The target was the sensory histidine-kinase / response regulator from Legionella.

Target sequence: MSYPIHILIVEDSEIAQMAIEASLAQHGCIVDVAHDAECALQKAHSHHYDVILMDINLGSGLDGFDLAAQIKSQSVLNKKTSIAAVTSHIEPEYRDKAKAVGMVGYFNKPFTHQHAEKIVGFVKNNQLVRILSHMK

Starting minibinder sequence: MSRKELILEARIMLEAASRVILGILEDEEDKKSLRKTMKEARKLIEKGELEEFFIKIYEVLMNFPGYPKIRRLIRLVKKLLKEAEKQ

Modelled complex:
Amino acid sequence: MSYPIHILIVEDSEIAQMAIEASLAQHGCIVDVAHDAECALQKAHSHHYDVILMDINLGSGLDGFDLAAQIKSQSVLNKKTSIAAVTSHIEPEYRDKAKAVGMVGYFNKPFTHQHAEKIVGFVKNNQLVRILSHMK
Amino acid sequence: MSRKELILEARIMLEAASRVILGILEDEEDKKSLRKTMKEARKLIEKGELEEFFIKIYEVLMNFPGYPKIRRLIRLVKKLLKEAEKQ
């Protein structure tokens, strides 16, 4: 691996943050954490991420669907960044909403090692496709 | 906190503790022993025995007292145990 994958986690639960961080760290990822929507927007305005992992339930304020739409519309650095949901919601309506806002994945909690493998694989494949497109 | 919410928190705690400790352990036999212990702990969640689950996780975590992430998990498991006692 020639450079580390940089991931933003948007999650208000400390235990959930630790589960996601520990799983991703085993793959050499650099992980930033935002505990609410305001923090996530601030970080997305300041830094580029290879993927954003988004909890749909963020307590008060914007929900994760609204936040994802806002990042894609307002962040110069992350308007093309892939966003995946990591959530406790199992209802099909939430998967439909995730797709409608352009999320590329939907993972039910708890976040597992297998979920981390899928995210890392997706980012690496997306980077390869981008390199090949540029060579044309 | 509702009972459904506490069950989910227990499942998340099991995953967090498992991943953090597996990142500390170097010996494969120790890792195998941890996985067996955590599989038994999962059964406590499935039976709804949440107080026993959090006590068991606390005891496992106390085997690694010198690690900052473990100290954070110990604080969090104590908080969740108090919630389980209210059930």
């Amino acid at each position: 691996m020639s450079y580390p994958i940089h991931i933003l986690i948007v999650e208000d639960s400390e235990i959930a943050q630790m589960a996601i961080e520990a799983s991703l760290a085993q793959h050499g990822c650099i992980v930033d954490v935002a505990h609410d929507a305001e923090c996530a927007l601030q970080k997305a305005h300041s830094h580029h991420y290879d993927v954003i992992l988004m909890d749909i339930n963020l307590g008060s304020g914007l929900d994760g669907f609204d936040l994802a739409a806002q990042i894609k519309s307002q962040s110069v650095l992350n308007k093309k960044t892939s966003i995946a949901a990591v959530t406790s919601h199992i209802e099909p309506e939430y998967r439909d909403k995730a797709k409608a806002v352009g999320m590329v994945g939907y993972f039910n909690k708890p976040f597992t090692h297998q979920h981390a493998e899928k995210i890392v694989g997706f980012v690496k494949n997306n980077q390869l496709v981008r390199i090949l497109s540029h060579m044309k | 906190m509702s009972r459904k919410e506490l069950i989910l928190e227990a499942r998340i705690m099991l995953e967090a503790a498992s991943r953090v400790i597996l990142g500390i352990l170097e010996d494969e036999e120790d890792k195998k022993s941890l996985r067996k212990t955590m599989k038994e702990a999962r059964k406590l969640i499935e039976k709804g025995e949440l107080e026993e689950f959090f006590i068991k996780i606390y005891e496992v975590l106390m085997n690694f007292p010198g690690y900052p992430k473990i100290r954070r998990l110990i604080r969090l498991v104590k908080k969740l145990l108090k919630e389980a006692e209210k059930q």

All structures and outcomes described here were computed, not measured, by predicting each complex and scoring its interface.

The first variant, A16Y/L76N/L80F, was far inferior by the score to the starting design, which remained the reference. In the reference, binder Ala16 on helix 1 rested on target Ala19. On helix 4, Leu76 lay against target Glu14 and Ile15, and Leu80 against Ile15. The variant could not be placed reliably on the target. A bulky tyrosine may have crowded a close contact, and a polar asparagine may have covered Ile15 poorly, but the swaps were not separated.

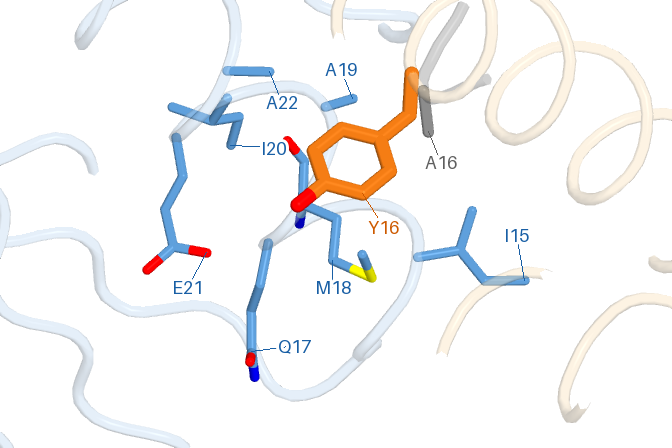
A16Y is overlaid on the reference pose near target Met18, Ala19 and Ala22, with the old side chain gray, the new one orange and target residues blue. In every panel, a dashed line is a polar contact in that particular model; a bond that most other predictions lack is treated as absent in the text.

R11F/L76V was predicted to be strongly deleterious. Binder Arg11 on helix 1 had leaned on target Pro110, and the variant had no dependable pose from which to read new contacts. Valine is hydrophobic but shorter than leucine and less suited to a helix, so it may have fallen short of target Ile15. The phenylalanine could equally have been responsible.

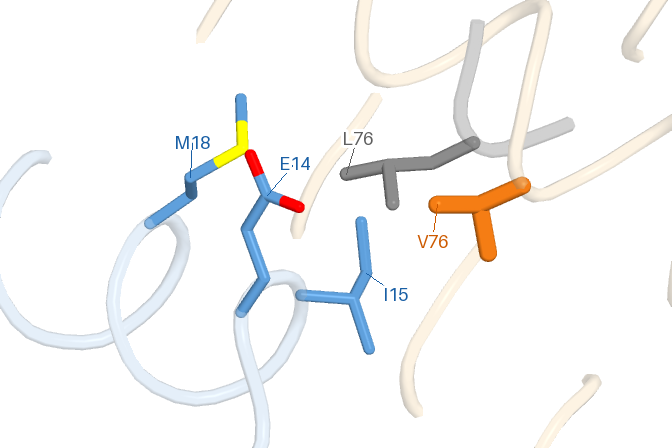
L76V is shown with target Glu14, Ile15 and Met18.

With E9D/L73F/L76A, the modelled interface deteriorated severely. Binder Glu9 had only grazed target Ser13 and Ile15, whereas Leu73 had sat against target Met18. The new binding mode was uncertain. Enlarging Leu73 while truncating Leu76 plausibly spoiled the fit of helix 4 over target Ile15 and Met18.

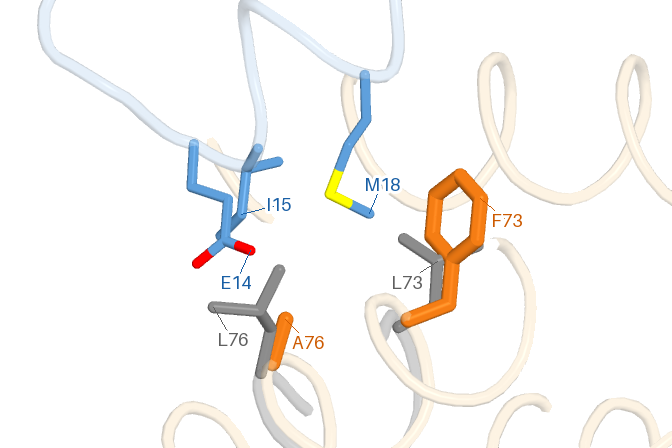
L76A and L73F are shown beside target Glu14, Ile15 and Met18.

R11W/L76N was predicted to weaken binding greatly. Again no trustworthy pose emerged. A rigid indole replaced the flexible arginine beside target Pro110, and a short amide replaced the leucine on target Ile15. Every variant so far had lost binder Leu76, which suggested that it mattered, although it had never been changed alone.

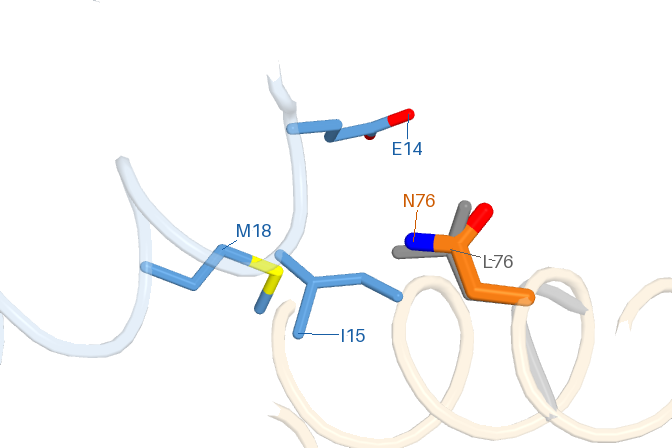
L76N is laid onto the reference pose next to target Glu14, Ile15 and Met18.

L8F/I12N/R19A was predicted to be neutral and was not carried forward. All three swaps lay on binder helix 1. Phe8 met target Ser88, where Leu8 had met Lys109. Asn12 kept the contact with target Ile15 but lost those with Ala16 and Pro110. Ala19 still touched target Ala22, gave up His113 and gained a backbone hydrogen bond to Gln26. The new contacts may have offset the lost packing.

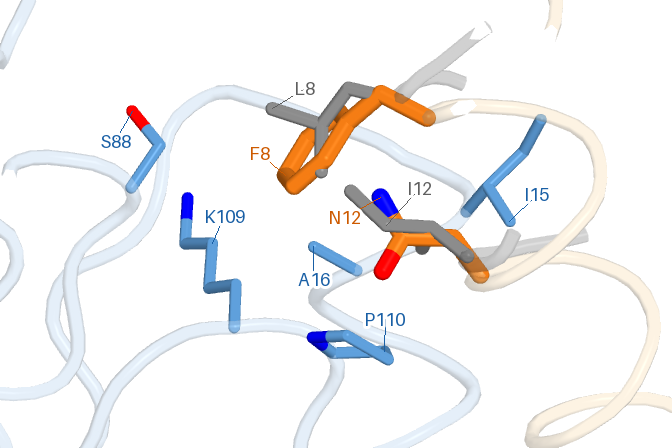
I12N and L8F are shown among target Ile15, Ala16, Ser88, Lys109 and Pro110.

L8Q/E9V/G23A/R72V was much inferior by the score, and its placement was unresolved. In the reference, binder Leu8 had contacted target Lys109, while Glu9 and Gly23 only brushed the target. Binder Arg72 on helix 4 had formed a salt bridge with target Glu14 and lain along Met18. Valine has neither that charge nor that reach, making R72V a likely but unproven contributor.

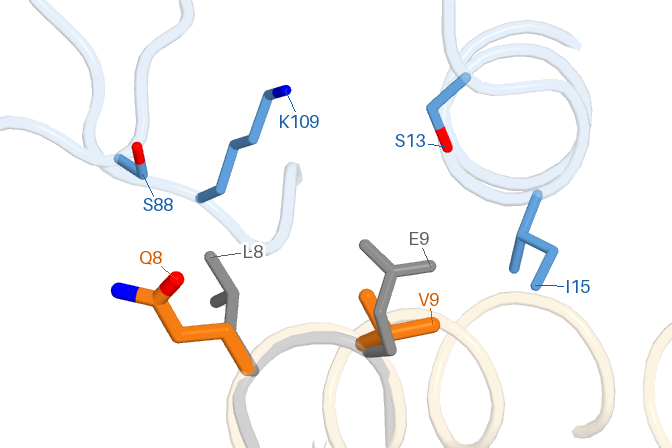
E9V and L8Q are superposed on the reference pose with target Ser13, Ile15, Ser88 and Lys109.

R11Q/E15A/R19H/K31P was predicted to diminish binding sharply. No reliable complex was obtained. Binder Arg11, Glu15 and Arg19 had together covered target Pro110, Thr112, His113 and Ala22, and an alanine at position 15 would offer little of the glutamate's packing surface. Binder Lys31 had no persistent target contact, but a proline there could have distorted helix 2.

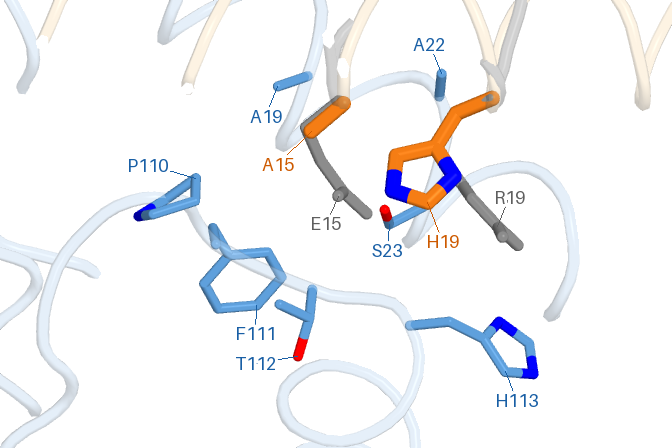
R19H and E15A are overlaid on the reference pose near target Ala22, Pro110, Thr112 and His113.

The single swap E85R was predicted to be beneficial, and this variant became the reference. Neither residue at this position, near the end of binder helix 4, touched the target consistently, so the contacts did not explain the gain. A positive charge generally suits the C-terminal end of a helix and may have steadied the binder.

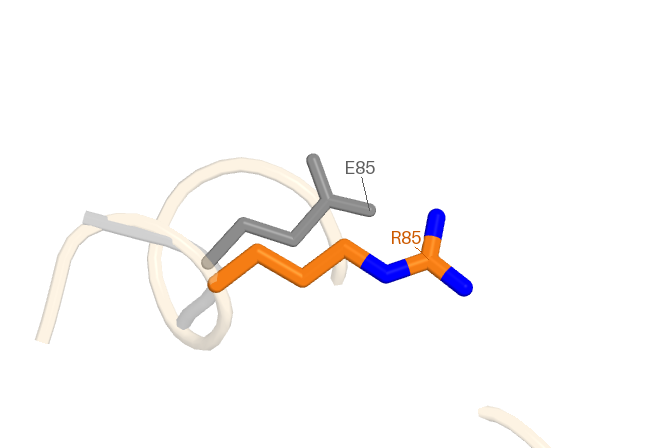
E85R is shown with no target residue close enough to be drawn.

With R11Q/R19H/T37D/K43E, the modelled interface improved, and all four swaps entered the reference. Binder Gln11 preserved the contact with target Pro110. His19, like the arginine in the preceding reference, lay against target Ala22, Ser23 and His113, but it also packed against Gln26 and made backbone and side-chain hydrogen bonds to it. The swaps at binder positions 37 and 43 on helix 2 made no lasting target contact. Engagement of the Gln26 amide, which can both donate and accept hydrogen bonds, was the most visible explanation, though no swap was isolated. The result also suggested that the earlier variant containing R11Q/R19H had suffered from E15A, K31P or both, although it had lacked E85R as well.

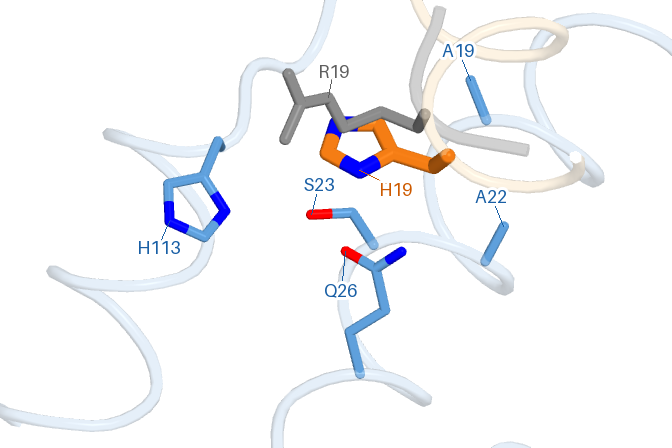
R19H is shown with target Ala19, Ala22, Ser23, Gln26 and His113.

M13W/K69E/R72K was predicted to be highly deleterious. Binder Trp13 still met target Ile15, and Lys72 retained both the Glu14 salt bridge and the Met18 contact. Binder Glu69, however, scarcely reached Met18, on which the lysine had rested. Elsewhere, binder Ala16 exchanged a contact with target Met18 for one with Ile15, and Leu76 lost Ile15. The large indole may have displaced the packing around Ile15, and the added negative charge may have been unfavorable near target Glu14. Keeping the salt bridge was evidently not sufficient.

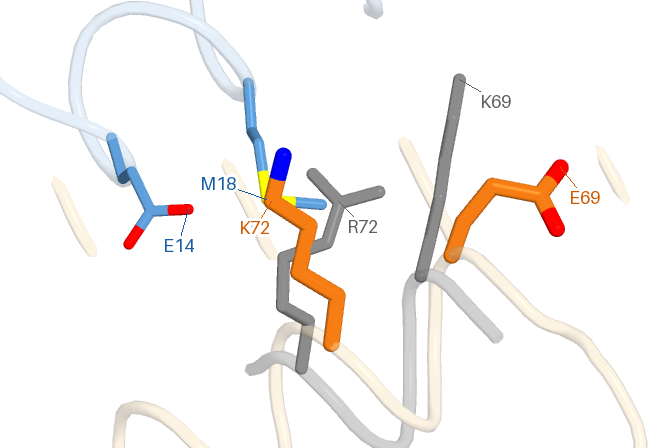
R72K and K69E are shown beside target Glu14 and Met18.

P65K/G66K was superior by the score and became the reference. Both positions lay in the binder loop before helix 4 and had no stable target contact before or after, leaving the gain unexplained by contacts. Replacing a proline and a glycine with lysines could have altered the loop's shape or acted through charge at longer range.

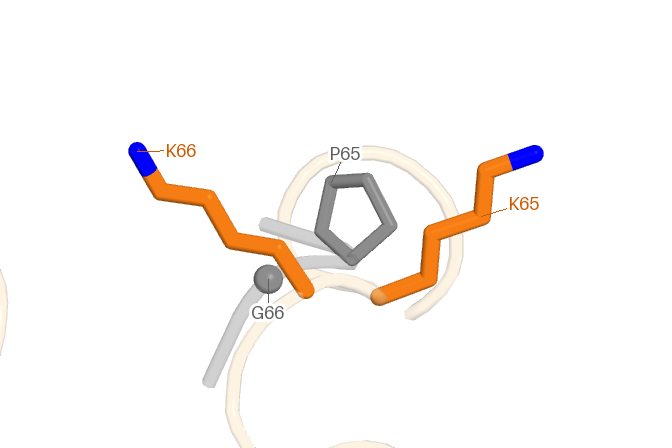
P65K and G66K are shown without target residues, none being near enough to draw.

M13F/K31P was predicted to weaken binding. Binder Phe13 contacted target Ile15 as the methionine had, and position 31 stayed off the interface. However, binder Glu15 lost target Thr112, and Lys69 lost target Met18. Both variants with an aromatic residue at position 13 had now fared poorly, hinting that flexible methionine fitted the branched Ile15 better. The same was true of both variants with proline in helix 2, so the cause remained ambiguous.

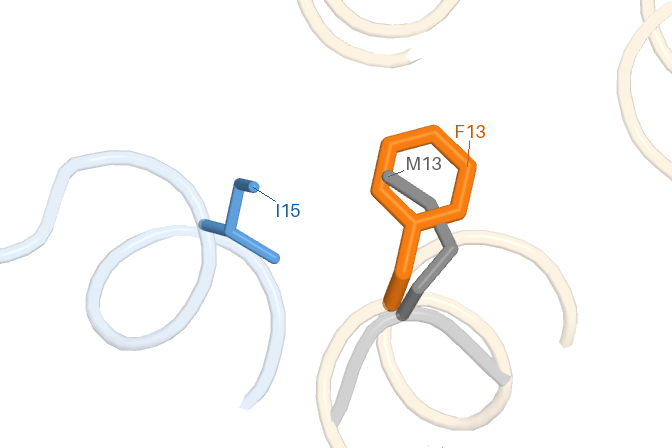
M13F is shown against target Ile15.

E28K/R35Y left the modelled interface about as good as before, and the reference was retained. Neither position on binder helix 2 engaged the target steadily in either design, which probably explained the tolerance of a charge reversal and a new aromatic ring.

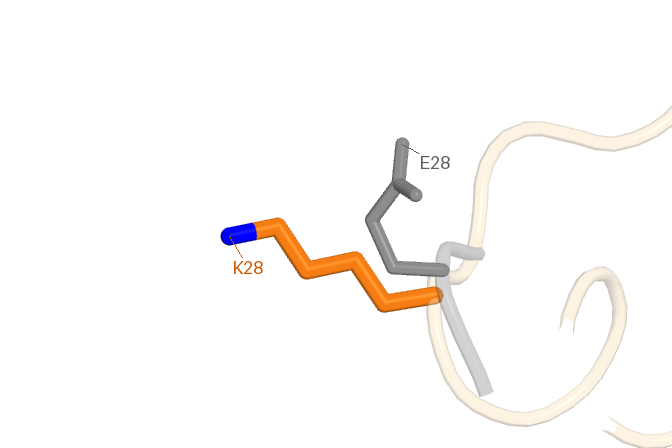
E28K is shown with no target residue within drawing range.

S18L/D27G/K79E was predicted to strengthen binding and was adopted as the reference. None of these binder positions, in helix 1, the following loop and helix 4 respectively, held a persistent target contact before or after. Binder Ala16 even lost its contact with target Met18, so the contacts offered no explanation. Leucine favors helices more than serine does, and glycine can ease a turn, so an effect on the binder's own fold was possible.

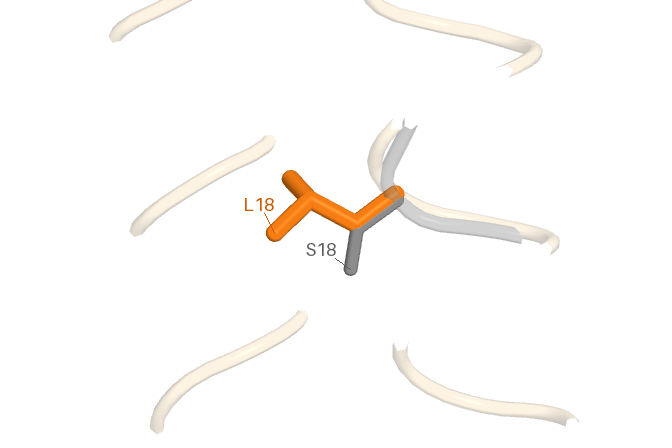
S18L is shown with no target residue near enough to appear.

I12L/L76M was far inferior by the score. Binder Ile12 had reached both target Ile15 and Ala16 on a helix and Lys109 and Pro110 on a loop. Leu12 kept all but Lys109, and binder Met76 retained target Glu14 and Ile15. So small a change in contacts did not account for so large a loss. Exact side-chain shape may have mattered, perhaps chiefly at position 76, since every variant altered there had fared very poorly, whereas Asn12 had been tolerated in a neutral variant.

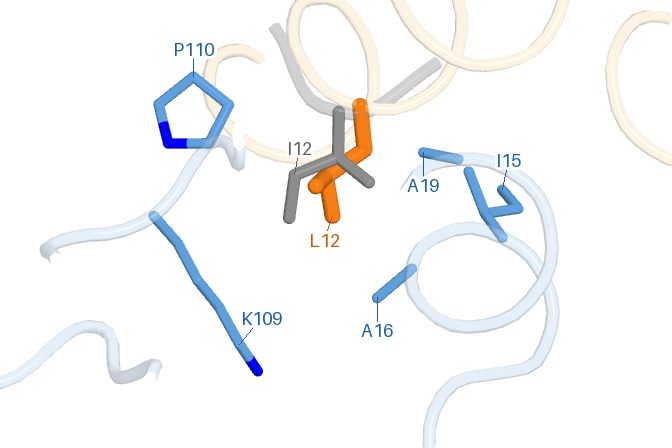
I12L is shown among target Ile15, Ala16, Ala19, Lys109 and Pro110.

K4E/Q11K/L18Y/E26K was predicted to be neutral and was not kept. Binder Lys11 rested on target Pro110, as glutamine and arginine had, suggesting that this contact relied on the aliphatic stem of the side chain more than on its charge. Binder positions 4, 18 and 26 remained without regular target contacts.

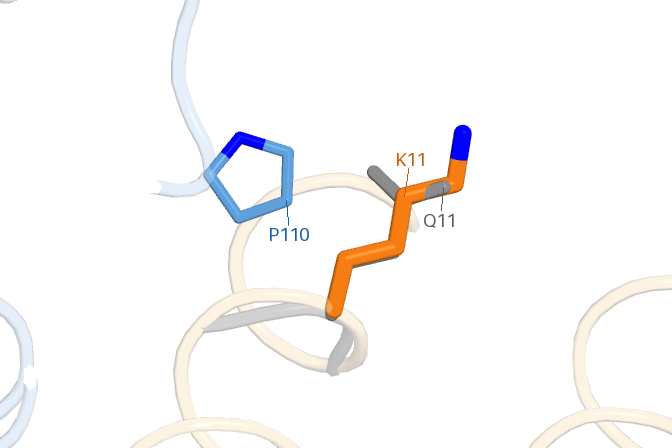
Q11K is shown next to target Pro110.

E9D/Q11R/H19R was about equal by the score, so the reference stood. Binder Asp9 settled against target Ile15, which Glu9 had only skimmed, and Arg11 kept target Pro110. Binder Arg19 preserved the contacts with target Ala22 and Ser23 and the hydrogen bonds to Gln26, while trading packing on Gln26 for packing and a hydrogen bond with His113. Binder Lys69 lost target Met18. Histidine was therefore not the only residue able to engage Gln26.

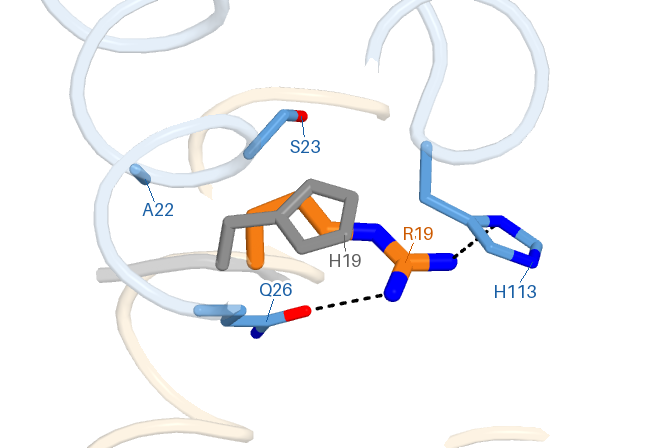
H19R is shown with target Ala22, Ser23, Gln26 and His113.

The best design overall carried R11Q/S18L/R19H/D27G/T37D/K43E/P65K/G66K/K79E/E85R. It was far superior to the starting design by the score, and its interface was predicted with confidence.

Final sequence: MSRKELILEAQIMLEAALHVILGILEGEEDKKSLRKDMKEARELIEKGELEEFFIKIYEVLMNFKKYPKIRRLIRLVKELLKEARKQ

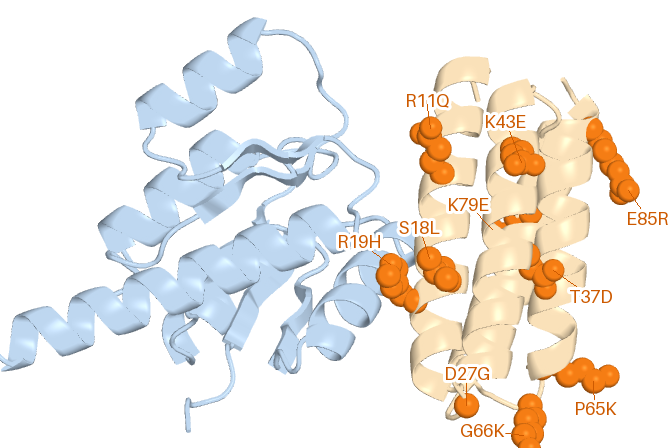
The final complex is shown with the target pale blue, the binder pale orange and the side chains that differ from the start as orange spheres.

Overall, the predictions favored a binder that covered target Ile15 and Met18 with aliphatic side chains and met Glu14 with positive charge. On binder helix 4, this meant Leu76 against Glu14 and Ile15, Leu73 and Lys69 against Met18, and Arg72 and Arg75 in salt bridges with Glu14. On binder helix 1, it meant Ile12 between the target helix and loop, flexible Met13 on Ile15, and small Ala16 opposite target Ala19. Binder Leu8 covered target Lys109, while the long polar side chains of Gln11 and Glu15 lay on Pro110. At binder position 19, histidine or arginine could pack against target Ala22 and Ser23 and hydrogen-bond to Gln26.

The predictions disfavored variants that replaced binder Leu76, even conservatively. They also went against those with aromatic rings at binder positions 11, 13, 16 or 73, with swaps of Glu15, Lys69 or Arg72, or with proline in helix 2, although each of these warnings rested on combined swaps. Several gains came from binder positions with no steady target contact, so the predictions favored preserving the central packing while varying the residues outside it.